# Sequence changes at the interface between an antibody Fv and CcmA

The starting design is an antibody Fv that sits mainly on loops of the cell shape determination protein CcmA from Gammaproteobacteria. All structures and binding effects described here, however plausible, are computed predictions rather than measurements.

Target sequence: MSIEHGKIEGDIEITSEFKMHGMFTGNVTVKQGGHLILHGMAAKSLTVEPGAVVEVPGMVTGNVVNNGGTLHIAGTVSGQVIENSGETNISENAALG

Starting design: VH: QVQLVQSGAEVKKPGASVKLSCKASGYTFTDYLMHWVRQAPGQSLEWLGWIFPGNGVTQYSQKFQDRVTITRDTSARTSYMELSSLRSGDTAVYFCARELFDPSHGAFDYWGKGTLVTVSS VL: DIQMTQSPDSLAVSLGERATINCKSSQSLYEPGLDDSFLAWYQQKPGQPPKVLIYWGSNRASGVPDRFSASGSGTDFTLTISSLQAADVAVYYCHQYLSYPWTFGQGTKVEIK

Predicted starting complex, target first:
């Protein structure tokens, strides 16, 4: 399990357990084997690939794209949530753009 | 040291607009949400909305969505809040506040001293 | 909107005694799958902006004395000042940040008896 409280610059791919309290400045892709818990923020877009698990209690200021993973949105997505495939659960408390 | 310096008091008539400013120092302005919160005399706090200065994305309270605009100038490290169609119920101290980064989302760790806006005929 | 109701509206406590403030939300501030409550507590003295005391339900903010603690879950939350000092005379607000618009309680004024 990686835990990050700071800023990660640039685009990143997540392939393992990762808890983010800080900020991703680039686009985030969560691939098979990845499990992202985003308490903090993604300043651009977030993409969920098949076999990935993503929980967003925090914020994504861009789009969230589910291409076949398991996605739970409880926080804020300022862009669009695009449900191409996979399972997407949007909490009643979530705020969508 | 984090500081949020707000513009001076305003007196306005009903129907006018007001634009307040909040200048940030002591941290990376583009990395933290900036919130605007008001407090009418003797009353509780009321959240108006936030801006992410890094890209200008905003979220507004539904009650104010038609009248409030929050903006920023990144080179000046300043956020602005404009409230239009003022009425006497808008008389309040208006605060800017920075969102607590870690843990992120929801709590405000640094506040400006507030700007009094008085709306009277 | 999530309504936040504090009790009591006003509280008088002798120096060195315990002050207890309650806050009730109109819906649960707990999100299934997450451990923390979306609740903060603020202290505000006359003529000053609020100061955060507690965030995520029970976490004490930096520089806040140990005599401040908070507990609760779901819809019922408590702020406790274990031994009231003169510096603690203020109005205290609870604040939810689970759902927009984010809302505050009406405030509880704490005074020395």
């Amino acid at each position: 399990m990686s835990i990050e409280h700071g800023k990660i610059e640039g685009d990143i791919e997540i392939t393992s357990e990762f808890k983010m309290h800080g900020m991703f400045t680039g686009n985030v892709t969560v691939k098979q084997g990845g499990h992202l818990i985003l308490h903090g923020m993604a300043a651009k877009s977030l993409t969920v690939e098949p076999g990935a698990v993503v929980e967003v209690p925090g914020m994504v200021t861009g789009n969230v794209v589910n291409n076949g993973g398991t996605l739970h949105i409880a926080g804020t997505v300022s862009g669009q949530v695009i449900e191409n495939s996979g399972e997407t659960n949007i909490s009643e408390n979530a705020a969508l753009g | 040291q984090v500081q949020l310096v707000q513009s001076g008091a305003e007196v306005k008539k009903p129907g006018a607009s007001v634009k307040l400013s909040c200048k940030a120092s002591g941290y990376t302005f583009t990395d933290y949400l900036m919130h605007w919160v008001r407090q009418a005399p003797g009353q509780s706090l009321e959240w108006l909305g936030w801006i992410f200065p890094g890209n200008g994305v905003t979220q507004y309270s539904q009650k104010f969505q038609d009248r409030v605009t929050i903006t920023r100038d990144t080179s000046a490290r300043t956020s602005y809040m404009e409230l239009s169609s003022l009425r006497s119920g808008d008389t309040a101290v208006y605060f800017c506040a920075r969102e607590l980064f870690d843990p992120s989302h929801g709590a405000f760790d640094y506040w400006g001293k507030g700007t009094l806006v008085t709306v009277s005929s | 909107d999530i309504q936040m109701t504090q009790s009591p509206d006003s509280l008088a406590v002798s120096l060195g005694e315990r002050a207890t403030i309650n806050c009730k939300s109109s819906q649960s501030l707990y999100e299934p799958g997450l451990d923390d409550s979306f609740l903060a507590w603020y202290q505000q003295k006359p003529g000053q902006p609020p100061k955060v005391l507690i965030y995520w339900g029970s976490n004490r903010a930096s520089g806040v004395p140990d005599r401040f603690s908070a507990s609760g879950s779901g819809t019922d939350f408590t702020l406790t000042i274990s031994s009231l000092q003169a510096a603690d005379v203020a109005v205290y607000y609870c604040h939810q940040y689970l759902s927009y618009p984010w809302t505050f309680g009406q405030g509880t004024k704490v005074e020395i008896k």

Numbering is sequential along each chain. The prefixes H: and L: mark the antibody's heavy and light chains, and target residues carry no prefix.

H:Leu33, H:Trp50 and H:Phe52 together cover a hydrophobic patch of Met23, Met41 and Met59. H:Asp31 forms a salt bridge with Lys7, while CDR-H3 reaches His5, Gly22 and His39. The light chain meets Pro57, His72, Thr76 and Asn93. Each mutant is compared with the parent sequence, meaning the best design up to that point.

## 1. L:Tyr100Thr

L:Tyr100 in CDR-L3 hydrogen-bonds to Thr76 and rests against Ala95. Changing it to threonine is predicted to impair binding. Threonine makes no lasting target contact, probably because it is too short to span the gap.

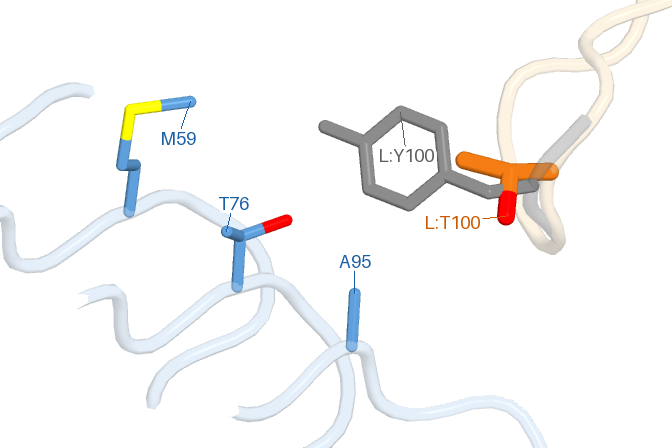
L:Tyr100Thr near Met59, Thr76 and Ala95, with the old side chain gray, the new one orange and target residues blue. Dashes in these pictures mark polar contacts in a single prediction; some don't hold up in repeat predictions, and the text doesn't count them.

## 2. H:Asn55Lys and H:Ser104Tyr

H:Asn55 hydrogen-bonds to Thr61, and H:Ser104 to the backbone of His39. With both replaced, predicted binding is reduced. The tyrosine lies against Gly22, Gly40 and Met41 and pairs its backbone with that of His21, but the lysine only grazes Thr61. Losing the original hydrogen bonds may outweigh these gains.

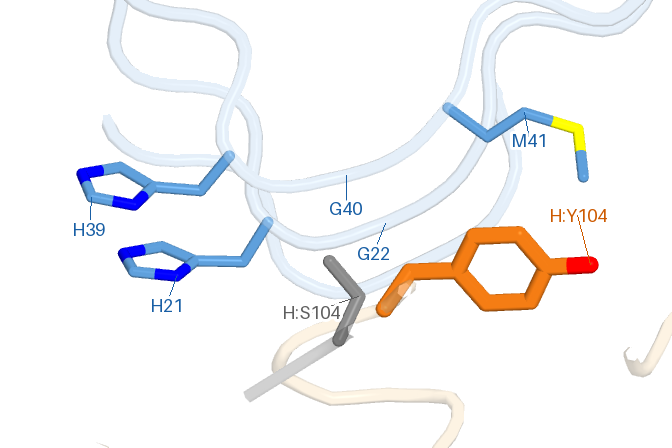
H:Ser104Tyr among His21, Gly22, His39, Gly40 and Met41.

## 3. H:Asp102Gln and L:Glu31Leu

These changes remove acidic side chains that hydrogen-bond to the target, H:Asp102 to His5 and L:Glu31 to His72 and Ser91. The mutant is a poorer predicted binder. Both new residues make only faint contact, and H:Phe101 leaves Gly22 and Met23, suggesting that polar bonds are surrendered without compensating packing.

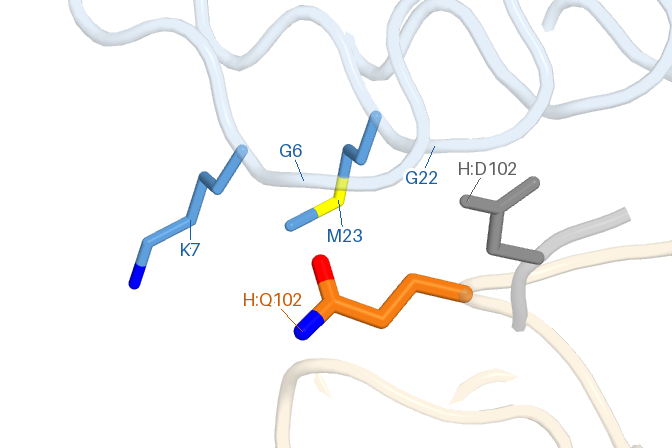
H:Asp102Gln beside Gly6, Lys7, Gly22 and Met23, with the old binder overlaid on the new pose.

## 4. H:Asp102Tyr, H:Pro103Asp, H:His105Phe and L:Phe38Tyr

H:Asp102 bonds to His5 and H:His105 brushes His39, while H:Pro103 and L:Phe38 have no stable target contact. Together, the changes are predicted to improve binding greatly, and all enter the parent sequence.

H:Tyr102 covers Gly6, Lys7, Gly22 and Met23, taking over from H:Phe101 at Gly22 and Met23. H:Phe105 lies on Gly40, Gly58 and Met59. H:Asp103 hydrogen-bonds to His21, including backbone to backbone, and L:Tyr38 bonds to the backbone of Pro57. Glycines leave the main chain accessible to flat rings, which may explain part of the gain, although no single change can be credited.

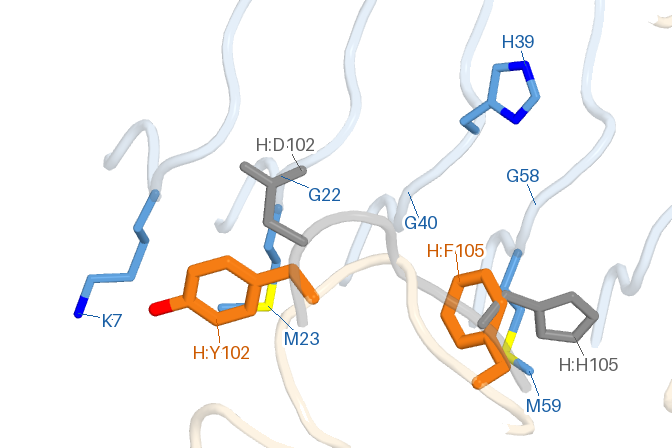
H:Asp102Tyr and H:His105Phe with Lys7, Gly22, Met23, Gly40, Gly58 and Met59, old and new binders overlaid.

## 5. L:Tyr100Phe

This change removes the hydroxyl from L:Tyr100, which bonds to Thr76 and touches Ala95. Predicted binding is sharply reduced. The ring still meets both residues, but the hydrogen bond is gone, and H:Asp103 loosens its hold on His21. Taken with the threonine mutant, this suggests that the site needs a hydroxyl held at tyrosine's reach.

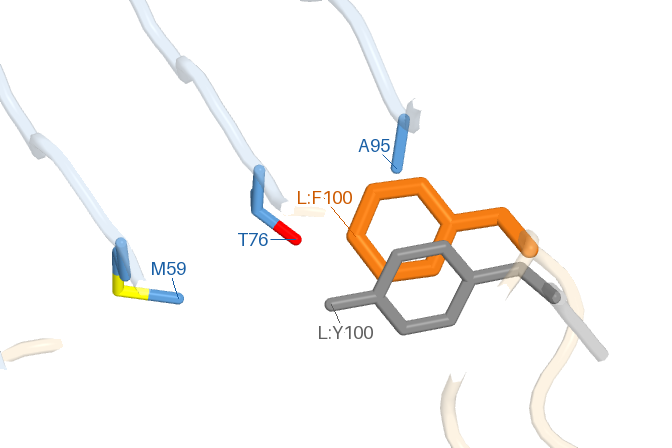
L:Tyr100Phe next to Met59, Thr76 and Ala95.

## 6. H:Asn55Gly, L:Tyr38Glu, L:Leu98Ala and L:Ser99Asp

H:Asn55 bonds to Thr61 and L:Tyr38 to the Pro57 backbone, while L:Leu98 and, more faintly, L:Ser99 touch Asn93. This mutant is a much poorer predicted binder. L:Asp99 gains a hydrogen bond to Asn93, but the other new residues lose contact and the antibody shifts. Removing several supports at once probably unsettles the pose.

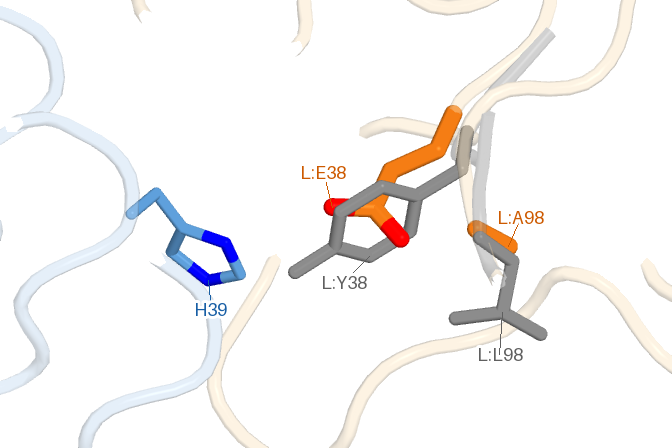
L:Tyr38Glu and L:Leu98Ala with His39, old and new binders overlaid.

## 7. H:Tyr102Thr

The ring of H:Tyr102 spans Gly6, Lys7, Gly22 and Met23. Threonine in its place is predicted to impair binding. A backbone hydrogen bond to His5 appears, but the ring's contacts vanish and H:Phe105 leaves Gly40. A small side chain apparently cannot cover this broad surface.

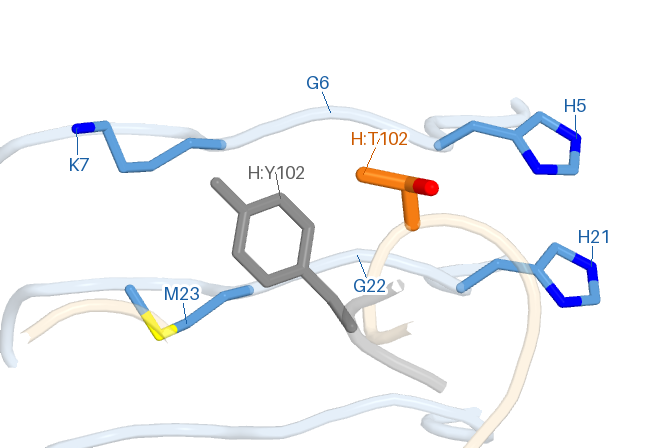
H:Tyr102Thr among His5, Gly6, Lys7, His21, Gly22 and Met23.

## 8. H:Tyr102Phe and L:Asp36Gln

H:Tyr102 covers the surface around Gly6 and Gly22, and L:Asp36 lightly contacts His39. Predicted binding is greatly reduced when both change. Phenylalanine keeps Gly22 but trades Gly6, Lys7 and Met23 for His5, while glutamine stays marginal at His39. The hydroxyl may help position the ring, though the lost light-chain charge could also matter.

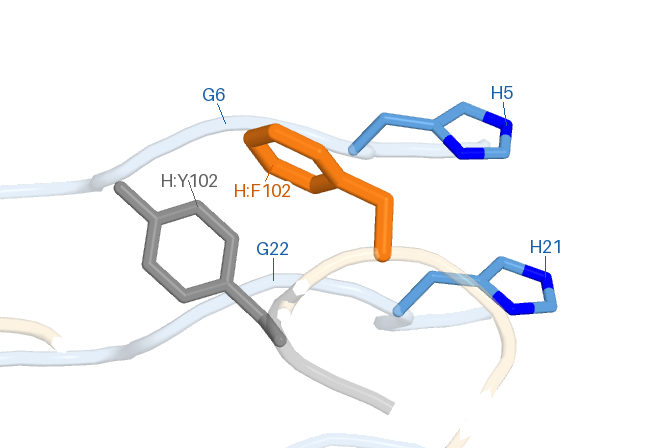
H:Tyr102Phe near His5, Gly6, His21 and Gly22, old and new binders overlaid.

## 9. L:Gly33Asp

L:Gly33 in CDR-L1 has no persistent contact with the target. Aspartate here is predicted to improve binding and is carried forward. It forms a salt bridge with Lys19, hydrogen-bonds to His39 and touches Ile37. Engaging a previously idle position probably outweighs the contacts that CDR-H3 loses at His21 and Gly58.

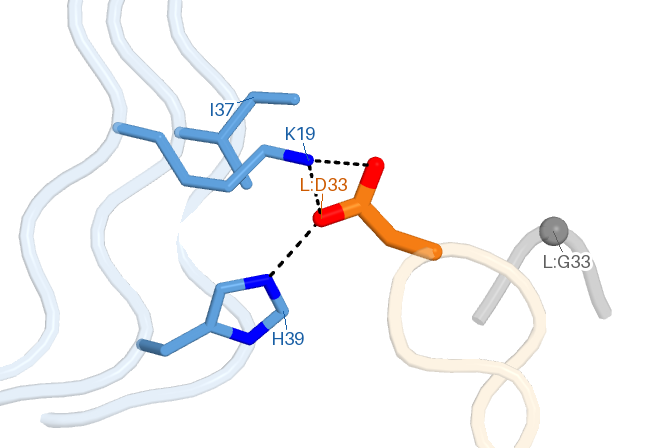
L:Gly33Asp with Lys19, Ile37 and His39, old and new binders overlaid.

## 10. H:Phe52Met and H:Tyr102Gln

H:Phe52 sits on Met23, Met41 and Ala43, and H:Tyr102 on Gly6, Lys7, Gly22 and Met23. Replacing both rings with flexible chains is predicted to impair binding severely. No reliable pose emerges, so new contacts cannot be assigned. Loss of aromatic packing around Met23 is a plausible cause.

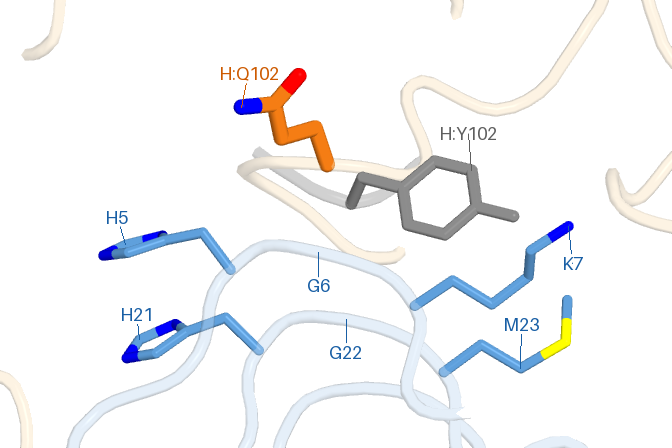
H:Tyr102Gln with His5, Gly6, Lys7, His21, Gly22 and Met23.

## 11. H:Asp109Gly and L:Asp36Glu

Neither aspartate holds a steady contact with the target in the parent sequence. The mutant is a better predicted binder, and both changes are kept. L:Glu36 hydrogen-bonds to His39, and H:Asp103 now bonds to both His21 and His39, although L:Asp33 loses its salt bridge with Lys19. Glutamate's extra methylene probably brings the carboxylate within reach of His39. H:Gly109 stays off the target, but an indirect effect on CDR-H3 remains possible.

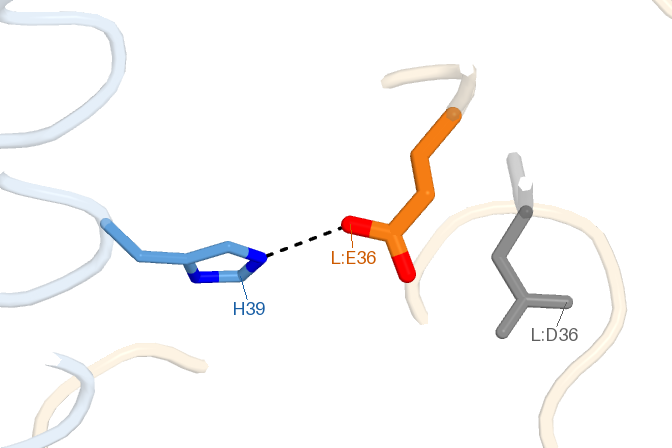
L:Asp36Glu beside His39.

## 12. H:Asn55Glu, H:Val57Phe, H:Tyr102Phe and L:Leu34Met

H:Asn55 bonds to Thr61 and the Ala43 backbone, and H:Val57 touches Thr61. H:Tyr102 occupies its site around Gly22, while L:Leu34 lies against His39 and Pro57. With these changes, predicted binding is strongly reduced. H:Glu55 loses the hydrogen bonds and H:Phe52 leaves Met23, whereas the other new residues keep their predecessors' contacts, with H:Phe57 adding Ser78. The change at H:Asn55 is therefore a likely contributor, but it is not isolated.

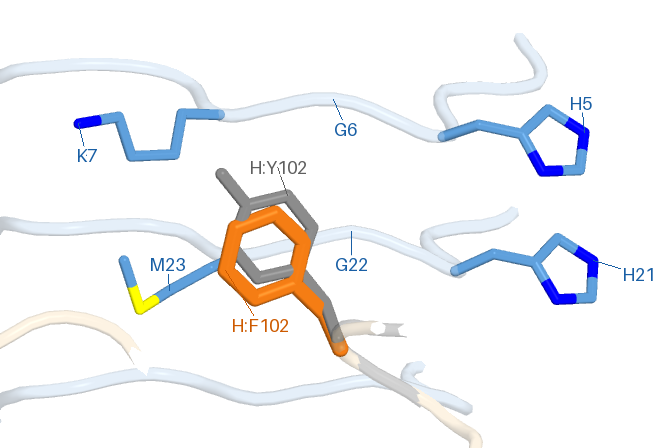
H:Tyr102Phe among His5, Gly6, Lys7, His21, Gly22 and Met23.

## 13. L:Asp33Ser

L:Asp33 now hydrogen-bonds to His72 and lies against the similarly charged Glu55. With serine, predicted binding is essentially unchanged, and the parent sequence keeps aspartate. Serine still touches Glu55 but lacks the bond to His72, so relief of charge repulsion may offset that loss.

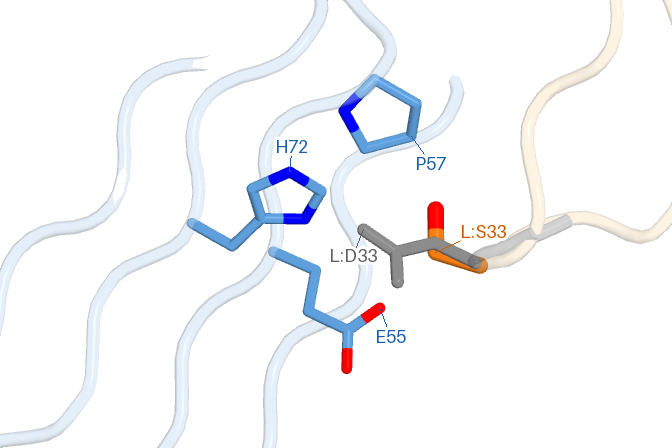
L:Asp33Ser near Glu55, Pro57 and His72.

## 14. H:Leu33Tyr and H:Trp50Thr

Both original side chains rest on Met59. Changing them yields a far poorer predicted binder. Tyrosine still reaches Met59, but threonine makes no stable contact, and the antibody shifts, drawing H:Phe52 off Met23 and Ala43. The added tyrosine apparently cannot stand in for tryptophan's large ring, and its own bulk may contribute to the shift.

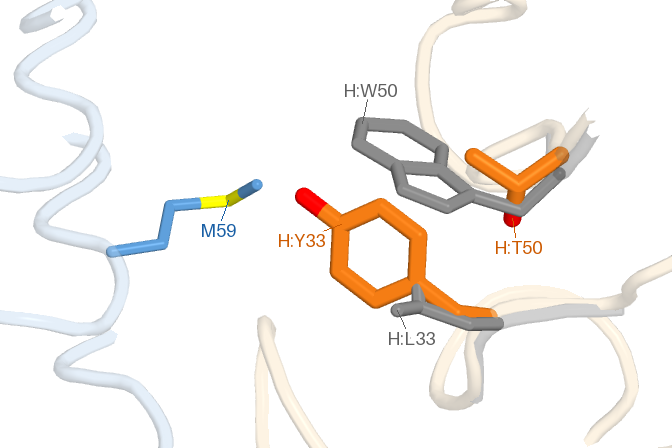
H:Leu33Tyr and H:Trp50Thr around Met59, old and new binders overlaid.

## 15. H:Asp31Val, H:Trp50Thr, H:Asp103Ser and L:Tyr38Phe

H:Asp31 pairs with Lys7, H:Trp50 covers Met59, H:Asp103 bonds to His21 and His39, and L:Tyr38 bonds to the Pro57 backbone. The combined changes are predicted to impair binding greatly. The resulting pose is too uncertain to interpret, though losing a salt bridge, aromatic packing and hydrogen-bonding groups together could account for the result.

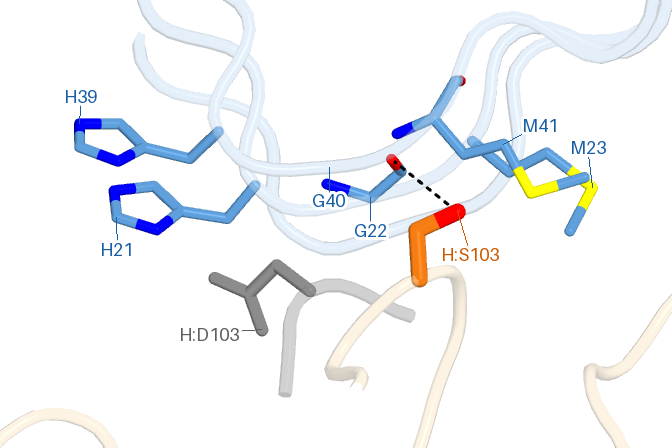
H:Asp103Ser with His21, Gly22, Met23, His39, Gly40 and Met41.

## The resulting design and what CcmA favors

Mutant 11 is the best design overall and a far better predicted binder than the start. It carries H:Asp102Tyr, H:Pro103Asp, H:His105Phe, H:Asp109Gly, L:Gly33Asp, L:Asp36Glu and L:Phe38Tyr.

Final design: VH: QVQLVQSGAEVKKPGASVKLSCKASGYTFTDYLMHWVRQAPGQSLEWLGWIFPGNGVTQYSQKFQDRVTITRDTSARTSYMELSSLRSGDTAVYFCARELFYDSFGAFGYWGKGTLVTVSS VL: DIQMTQSPDSLAVSLGERATINCKSSQSLYEPDLDESYLAWYQQKPGQPPKVLIYWGSNRASGVPDRFSASGSGTDFTLTISSLQAADVAVYYCHQYLSYPWTFGQGTKVEIK

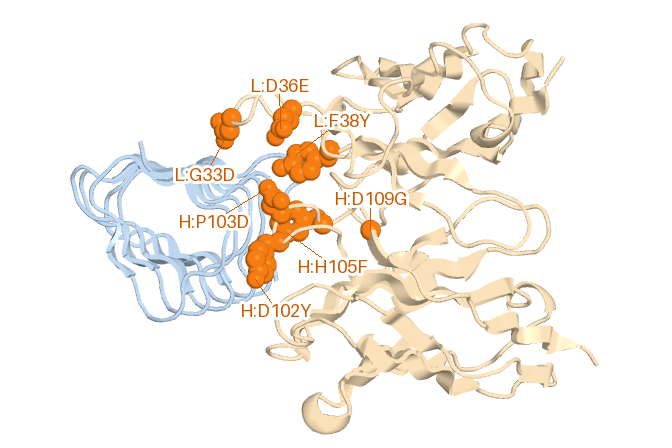
The whole final complex, with the target pale blue, the binder pale orange and side chains that differ from the start as orange spheres.

The predictions favor large hydrophobic and aromatic side chains over the target's methionines and glycines. H:Leu33 and H:Trp50 cover Met59, H:Phe52 covers Met23 and Met41, and H:Tyr102 and H:Phe105 lie on glycine-containing loops.

Around this core, they favor polar groups with suitable reach. These include the acidic H:Asp103 at His21 and His39, L:Glu36 at His39 and H:Asp31 at Lys7, along with H:Asn55 at Thr61, L:Tyr38 at the Pro57 backbone and L:Tyr100 at Thr76. L:Asp33 is preferred to glycine, though serine serves about as well in the final design.

Single changes give the clearest support for H:Tyr102 and L:Tyr100, while most other preferences are inferred from combined changes. The predictions argue against shrinking the core rings, removing the hydroxyl of L:Tyr100, or replacing H:Asn55 with residues that lose its hydrogen bonds.